# Interface chemistry of a minibinder against a DUF4258 protein

The target is a bacterial protein containing a DUF4258 domain. Its binding site combines a helical segment rich in arginine and histidine, strands bearing hydrophobic side chains, and loops with charged residues. All structures and outcomes described here come from computation rather than measurement.

Target sequence: MKEIVQDQYGNTVYLTDERWAHIVKRHALLKDRKSDVLKTVRAGKRRQDAAHLDTFSYLKAFANLPFGYTHIKAIVIFREKDGKPNNFVMTAYPTTKR

Starting 63-residue binder: NRLLELLAQGRFEEALEVADEGFEDLFRRGPRSRRSRRLYHFYHYAQKYLLYYLDEKEEKEEQ

Computed backbone of the complex, before any changes:
Amino acid sequence: MKEIVQDQYGNTVYLTDERWAHIVKRHALLKDRKSDVLKTVRAGKRRQDAAHLDTFSYLKAFANLPFGYTHIKAIVIFREKDGKPNNFVMTAYPTTKR
Amino acid sequence: NRLLELLAQGRFEEALEVADEGFEDLFRRGPRSRRSRRLYHFYHYAQKYLLYYLDEKEEKEEQ
């Protein structure tokens, strides 16, 4: 099973149950914030990694994150499978950096 | 190192966990030295390879 979201550029990005379990295992404070991770992809500031051109980060500010966190960052891999776009959330985490 | 040991033993799910941890630690800090950039690339290539491989395996098992 997977959740699907579209970013501001029209790219379809999916979040699998396996990757979500990984995110929650490492960052338990996100367990009730799956929609916020998806919003980060939908509306966050996108940046391409300089060394891995298929790797993008999305960064979005959120109110009321615990422990002094201010943002969520989502890391998305852009790839193809069978000649079609196959973009997925690799991980996400809370942060204080923009 | 631990990631290479797991890969050599065919323990790919455990290798993915190690690569996930290594990538996140280095990505969050921003790799600044030549050594840490090499480790960042190593973990990240491993993530992409392992997720492709494990996704393909899961799809075949569902058929």
């Amino acid at each position: 099973m997977k959740e699907i979201v579209q970013d501001q550029y029209g790219n379809t990005v999916y979040l699998t149950d396996e990757r979500w379990a990984h995110i929650v295992k490492r960052h338990a404070l996100l367990k009730d914030r799956k929609s916020d991770v998806l919003k980060t992809v939908r509306a966050g500031k996108r940046r391409q990694d300089a060394a891995h051109l298929d790797t993008f980060s999305y960064l979005k500010a959120f109110a009321n994150l615990p422990f002094g966190y201010t943002h969520i960052k989502a890391i998305v891999i852009f790839r193809e499978k069978d000649g079609k776009p196959n973009n997925f959330v690799m991980t996400a985490y809370p942060t204080t950096k923009r | 190192n631990r990631l290479l040991e797991l890969l050599a033993q065919g323990r790919f799910e455990e290798a993915l966990e190690v690569a996930d941890e290594g990538f996140e630690d280095l990505f969050r800090r921003g790799p600044r030295s030549r050594r840490s950039r090499r480790l960042y690339h190593f973990y990240h290539y491993a993530q992409k390879y392992l997720l492709y491989y494990l996704d393909e395996k899961e799809e075949k098992e569902e058929q």

The binder's second helix meets target Arg19, His22, Arg26, Ile75 and Tyr93, while its third runs from target His52 past Met90 and Phe88 to Arg79 and Lys81. Each variant is compared with its parent, the best design up to that point. Mutated positions always belong to the binder.

## 1. Positions 27 and 48

With valine in place of Phe27 and asparagine in place of Lys48, the variant ranks far worse than the starting design. In the parent, Phe27 rests against target Ile75, and Lys48 forms a salt bridge with target Asp54 while contacting His52 and Ile77. Shorter side chains may fail to reach these partners, but no reliable complex is predicted and the mutations cannot be judged separately.

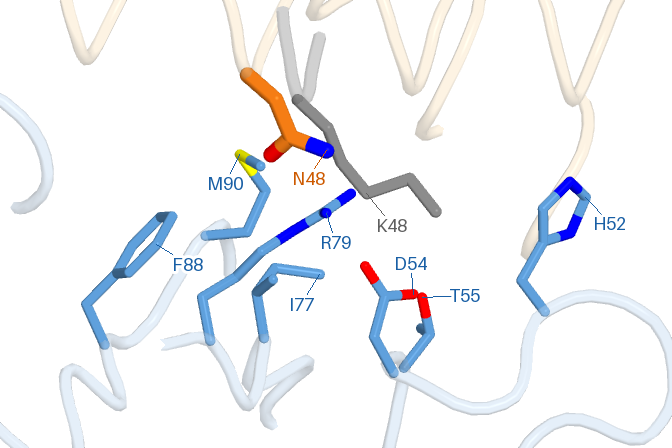
Asparagine in place of Lys48 near target His52, Asp54 and Ile77, with the old side chain gray, the new one orange and target residues blue. These views use one predicted model apiece and draw its polar contacts as dashes; the discussion ignores those that don't recur across predictions.

## 2. Position 20

Glutamate in place of Asp20 scores below the parent. The longer acid keeps the salt bridge to target Arg19 and adds a hydrogen bond to His22, while binder Asp25 loses its pairing with target Arg26. That loss may offset the gain, although the contacts give no clear explanation.

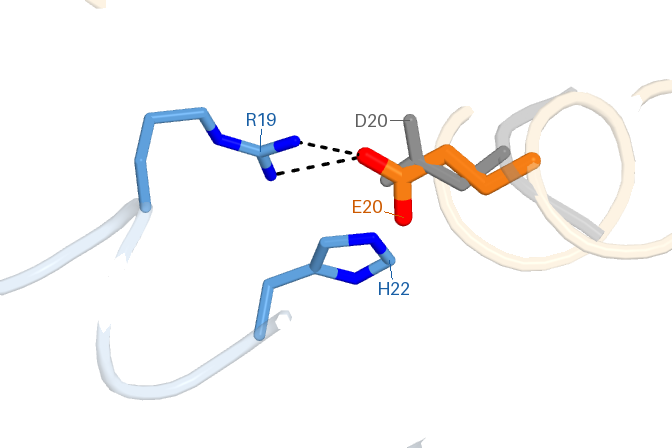
Glutamate in place of Asp20, beside target Arg19 and His22.

## 3. Positions 27 and 48

Tryptophan in place of Phe27, together with phenylalanine in place of Lys48, ranks far worse. The binder cannot be placed with confidence. A larger ring may crowd target Ile75, and phenylalanine has no charge to offer target Asp54; either change could be responsible.

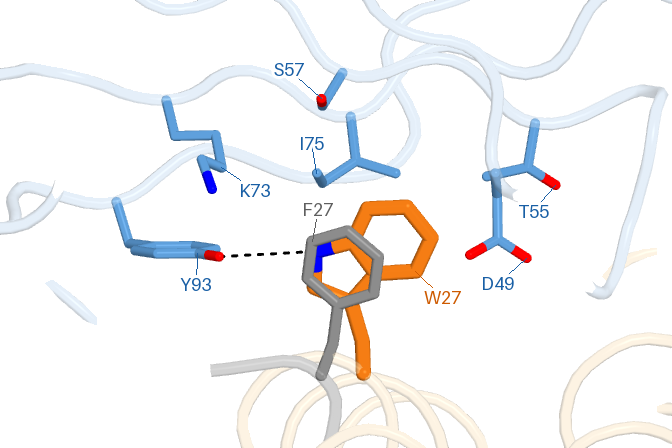
Tryptophan in place of Phe27, near target Ser57, Lys73 and Ile75.

## 4. Positions 20 and 51

A variant with threonine in place of Asp20 and isoleucine in place of Leu51 scores far below the parent. Its binding mode is unresolved. Threonine removes the charge that paired with target Arg19, and isoleucine reshapes the side chain lying against target Phe88 and Met90. Both branch close to the backbone, which helices tend to disfavor, but the cause remains uncertain.

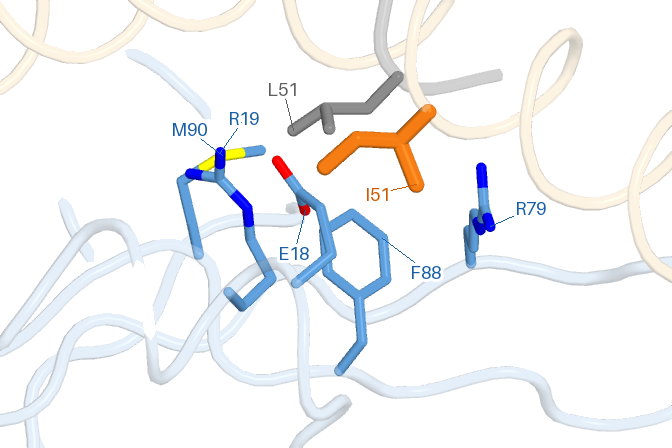
Isoleucine in place of Leu51, near target Arg19, Phe88 and Met90.

## 5. Positions 28 and 58

With glutamate in place of Arg28 and arginine in place of Glu58, the design is predicted to bind more tightly. Arg28 only lay against target Tyr93; Glu28 keeps that contact, hydrogen-bonds to Tyr93 and Thr95, and forms a salt bridge with Lys73. Arg58 pairs with target Glu18, where the old glutamate had no stable partner. Each reversal complements a nearby charge, so either could contribute. Both pass into the new parent.

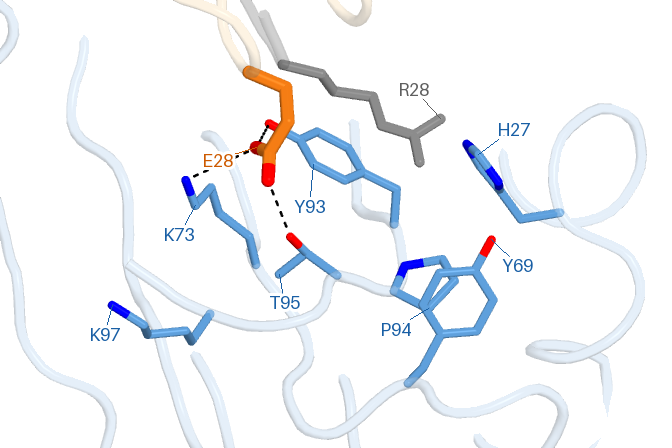
Glutamate in place of Arg28, with target Lys73, Tyr93 and Thr95.

## 6. Positions 47 and 58

Phenylalanine in place of Gln47 and glutamate in place of Arg58 give a variant that ranks worse. The ring retains contact with target Met90 and reaches Arg19, but binder His44 and Leu51 lose Met90, and the salt bridge to target Glu18 disappears. Displaced packing and lost charge pairing are both plausible causes.

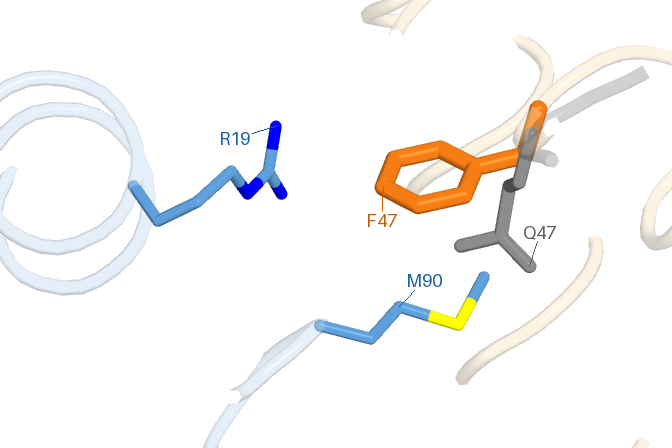
Phenylalanine in place of Gln47, beside target Arg19 and Met90.

## 7. Positions 16 and 58

Proline in place of Leu16, combined with lysine in place of Arg58, scores far below the parent. No dependable complex emerges. Leu16 only grazes target Arg19, but it lies in the second helix, which proline could distort. Since lysine preserves the positive charge facing target Glu18, proline is the likelier cause, though it is not tested alone.

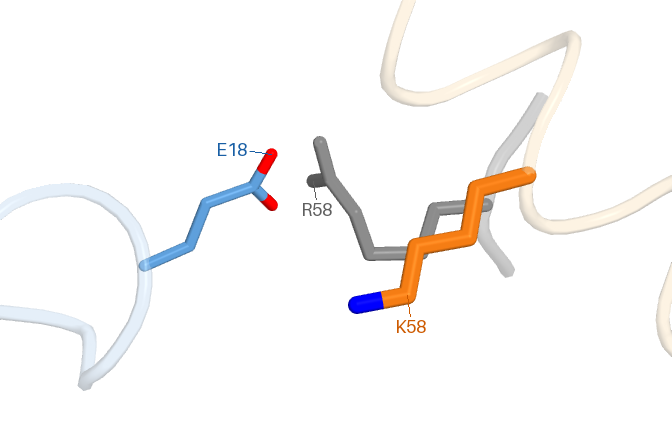
Lysine in place of Arg58, near target Glu18.

## 8. Position 56

Tryptophan in place of Glu56 ranks about level with the parent, which is retained. The salt bridge to target Lys81 is lost, and the ring finds no lasting contact. This peripheral ion pair appears to contribute little.

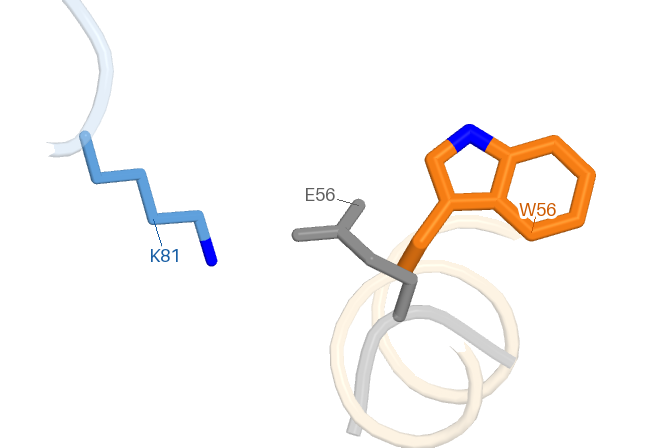
Tryptophan in place of Glu56, near target Lys81.

## 9. Position 51

Glutamine in place of Leu51 scores above the parent. Leucine lay against target Arg19, Phe88 and Met90; glutamine keeps Phe88 and hydrogen-bonds to Arg19. Binder Phe23 and Glu24 also gain contact with target Thr91. An unbranched stem with a polar tip may suit this border between hydrophobic and charged surface. The mutation is carried forward.

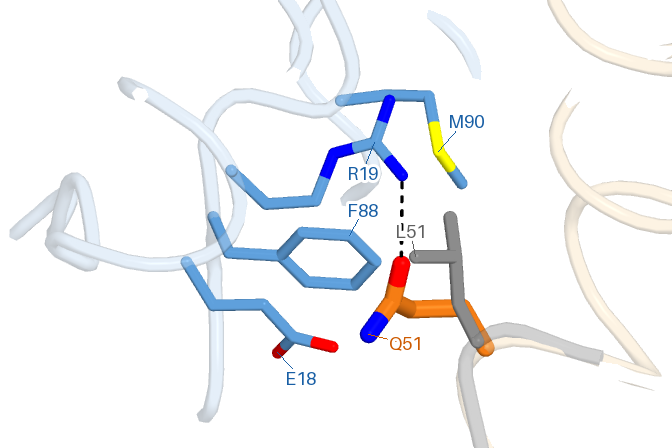
Glutamine in place of Leu51, with target Arg19, Phe88 and Met90.

## 10. Position 40

With serine in place of Tyr40, predicted binding is much weaker. Tyrosine covered target His52 and hydrogen-bonded to Asp49, whereas serine offers only a hydrogen bond to His52. Binder Phe23 also shifts from target Ile75 and Thr91 toward His52. The tyrosine ring probably both fills space against this loop and helps position the binder.

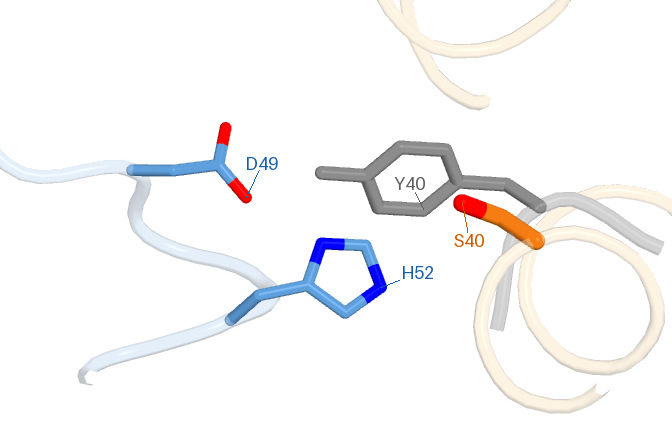
Serine in place of Tyr40, beside target Asp49 and His52.

## 11. Positions 17 and 20

Aspartate in place of Glu17, along with valine in place of Asp20, ranks better. Valine gives up salt bridges to target Arg19 and Arg26 and settles against His22, Met90 and Thr91. Asp17 pairs with Arg19, where Glu17 had paired with target Lys25, and binder Asp25 regains Arg26. The mutations may cooperate, adding hydrophobic packing while both arginines keep acidic partners. This variant becomes the parent.

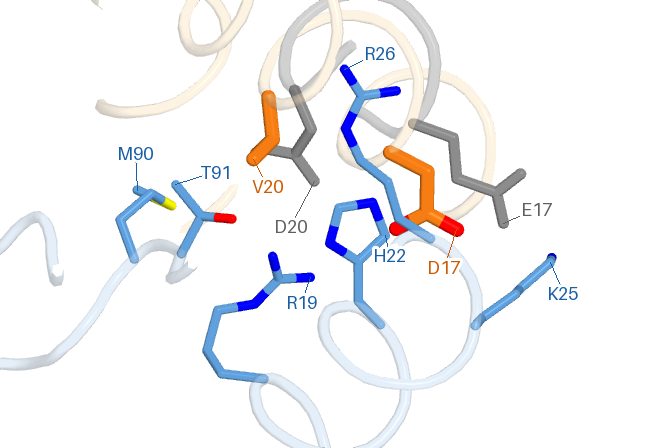
Valine in place of Asp20 and aspartate in place of Glu17, with target Arg19, His22, Met90 and Thr91.

## 12. Positions 45 and 52

The variant with alanine in place of Tyr45 and aspartate in place of Tyr52 is predicted to bind more tightly. The tyrosines only brushed target His52 and Arg79, respectively. Ala45 makes no stable contact, but Asp52 forms a salt bridge with Arg79, a plausible though unisolated source of the gain. Elsewhere, binder Phe23 gains target Thr55 and Met90, and Gln51 loses its hydrogen bond to Arg19. Both mutations are kept.

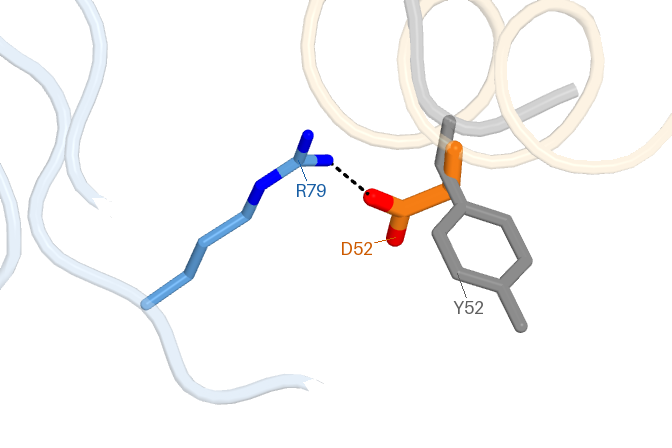
Aspartate in place of Tyr52, beside target Arg79.

## 13. Position 51

Isoleucine in place of Gln51 ranks worse, even though it adds target Met90 to the existing Phe88 contact. Binder Phe23 loses target Thr55 and Met90, and Glu21 loses its hydrogen bond to His22. The parent already lacks the Gln51 hydrogen bond to Arg19, so the cost may instead come from a branched side chain disturbing nearby packing.

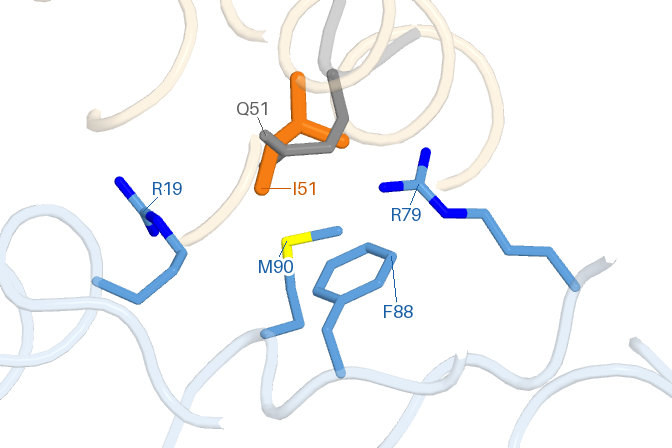
Isoleucine in place of Gln51, near target Phe88 and Met90.

## 14. Positions 16 and 62

With alanine in place of Leu16 and arginine in place of Glu62, the design scores below the parent. Leu16 now lies against target Arg19, a contact that alanine loses, and binder Phe23 parts from target Ile75. Neither residue at position 62 engages the target steadily, which makes the lost packing the more likely explanation.

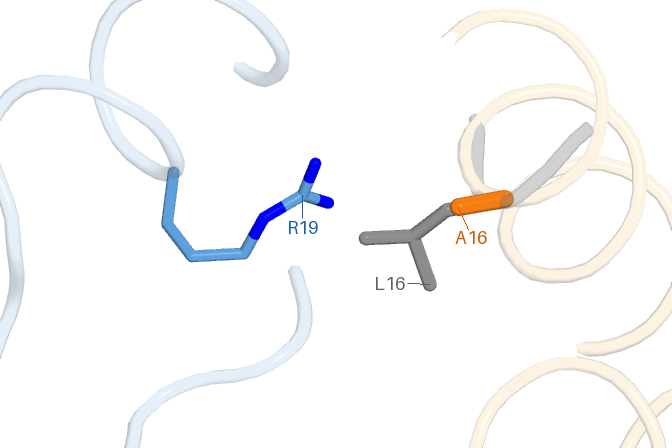
Alanine in place of Leu16, near target Arg19.

## 15. Positions 47 and 55

Arginine in place of Gln47 and asparagine in place of Asp55 together rank far worse. Arg47 contacts target Ile77 and Met90 but approaches the positively charged Arg79, while neutral Asn55 loses the salt bridge to that residue. Binder Lys48 also leaves target Asp54 and comes near Arg79. Repulsion appears to replace attraction in this region.

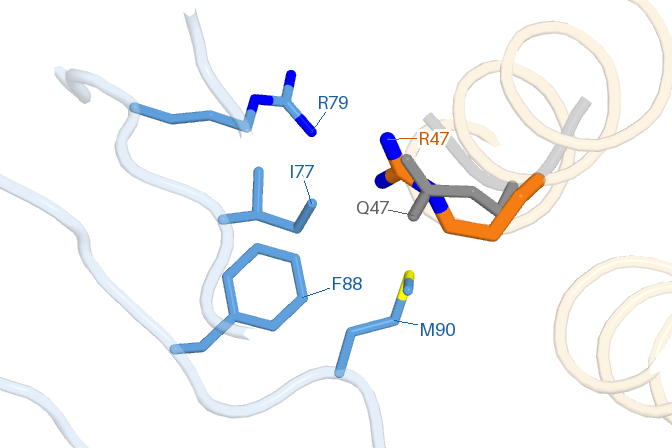
Arginine in place of Gln47, with target Ile77, Arg79 and Met90.

## 16. Positions 28 and 47

Glutamine in place of Glu28, paired with arginine in place of Gln47, is predicted to bind more weakly. Gln28 still touches target Tyr93 but loses the Lys73 salt bridge and the hydrogen bonds to Tyr93 and Thr95. Arg47 this time pairs with target Asp54, which apparently does not compensate for these or other losses.

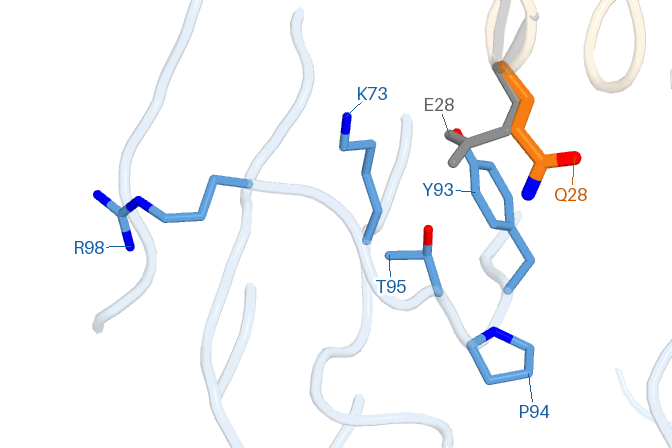
Glutamine in place of Glu28, near target Lys73, Tyr93 and Thr95.

## 17. Positions 16 and 28

A variant bearing glutamine in place of Leu16 and tyrosine in place of Glu28 ranks worse. Gln16 only skims target Glu18 and Arg19. Tyr28 lies against target Tyr93 and Lys97, with a backbone hydrogen bond to the latter, but gives up the glutamate's polar network. As with Gln28, binder Phe27 loses target Lys73, suggesting that the acid helps hold this lysine in place.

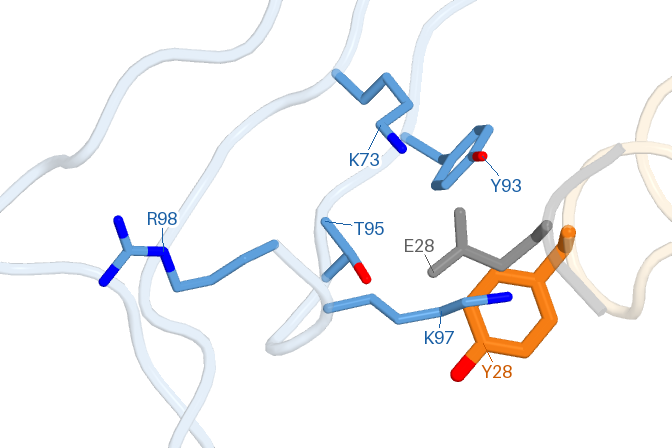
Tyrosine in place of Glu28, with target Lys73, Tyr93 and Lys97.

## 18. Positions 16 and 55

Alanine in place of Leu16 with glutamate in place of Asp55 scores below the parent. Packing against target Arg19 is again lost. Glu55 keeps the negative charge but abandons target Arg79 and makes only slight contact with Lys81, so side-chain length may matter here as well as charge.

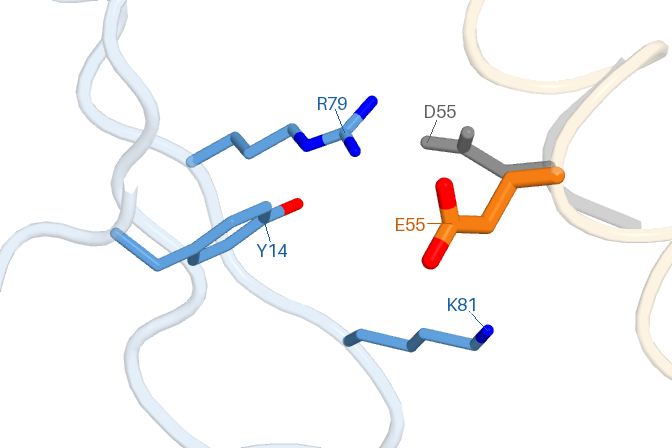
Glutamate in place of Asp55, near target Arg79 and Lys81.

## 19. Positions 51 and 55

With aspartate in place of Gln51 and glutamate in place of Asp55, predicted binding is far weaker. Asp51 scarcely reaches target Phe88, and Glu55 exchanges Arg79 for a salt bridge with Lys81. Further away, binder Asp17 loses target Arg19 and Val20 loses His22. A short, charged side chain probably fits poorly beside Phe88, although its effect is not isolated.

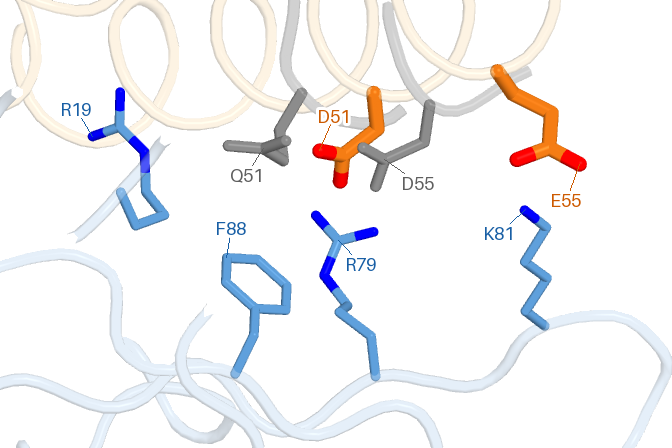
Aspartate in place of Gln51 and glutamate in place of Asp55, with target Arg79, Lys81 and Phe88.

## The best design and the preferences of the site

Variant 12 is the best design and ranks far better than the start, with a confidently predicted interface. It carries the mutations Asp17, Val20, Glu28, Ala45, Gln51, Asp52 and Arg58, although Arg58 no longer shows its salt bridge to target Glu18.

Final sequence: NRLLELLAQGRFEEALDVAVEGFEDLFERGPRSRRSRRLYHFYHAAQKYLQDYLDEKREKEEQ

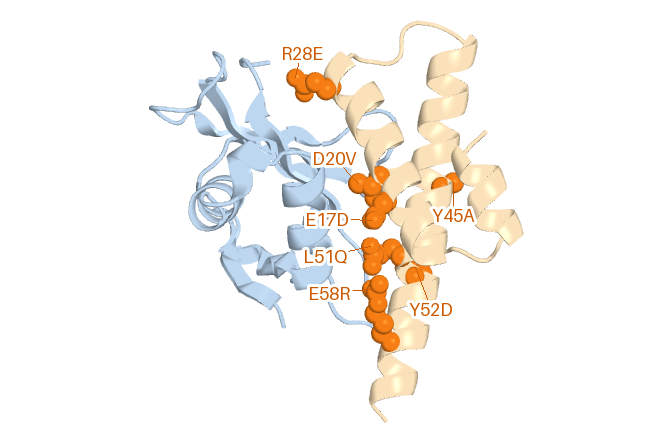
The final complex, with the target pale blue, the binder pale orange and side chains that differ from the start as orange spheres.

The predictions favor a hydrophobic center bordered by well-placed charges. Binder Val20, Phe23 and Phe27 cover the surface around target Met90 and Ile75, Leu16 lies against Arg19, and Tyr40, His41 and His44 engage the His52 loop. Acids face the target's basic residues: Asp17 at Arg19; Glu21, Glu24 and Asp25 at Arg26; Glu28 at Lys73; and Asp52 and Asp55 at Arg79. Binder Lys48 supplies the opposite charge for target Asp54.

Single mutations give the clearest evidence, favoring tyrosine over serine at position 40 and glutamine over leucine or isoleucine at 51, while position 56 tolerates losing its charge. More tentatively, since the evidence comes from paired mutations, the predictions favor keeping Leu16, Phe27, Glu28, Gln47, Lys48 and Asp55, and avoiding proline in the second helix, aspartate beside target Phe88 and positive charge near target Arg79.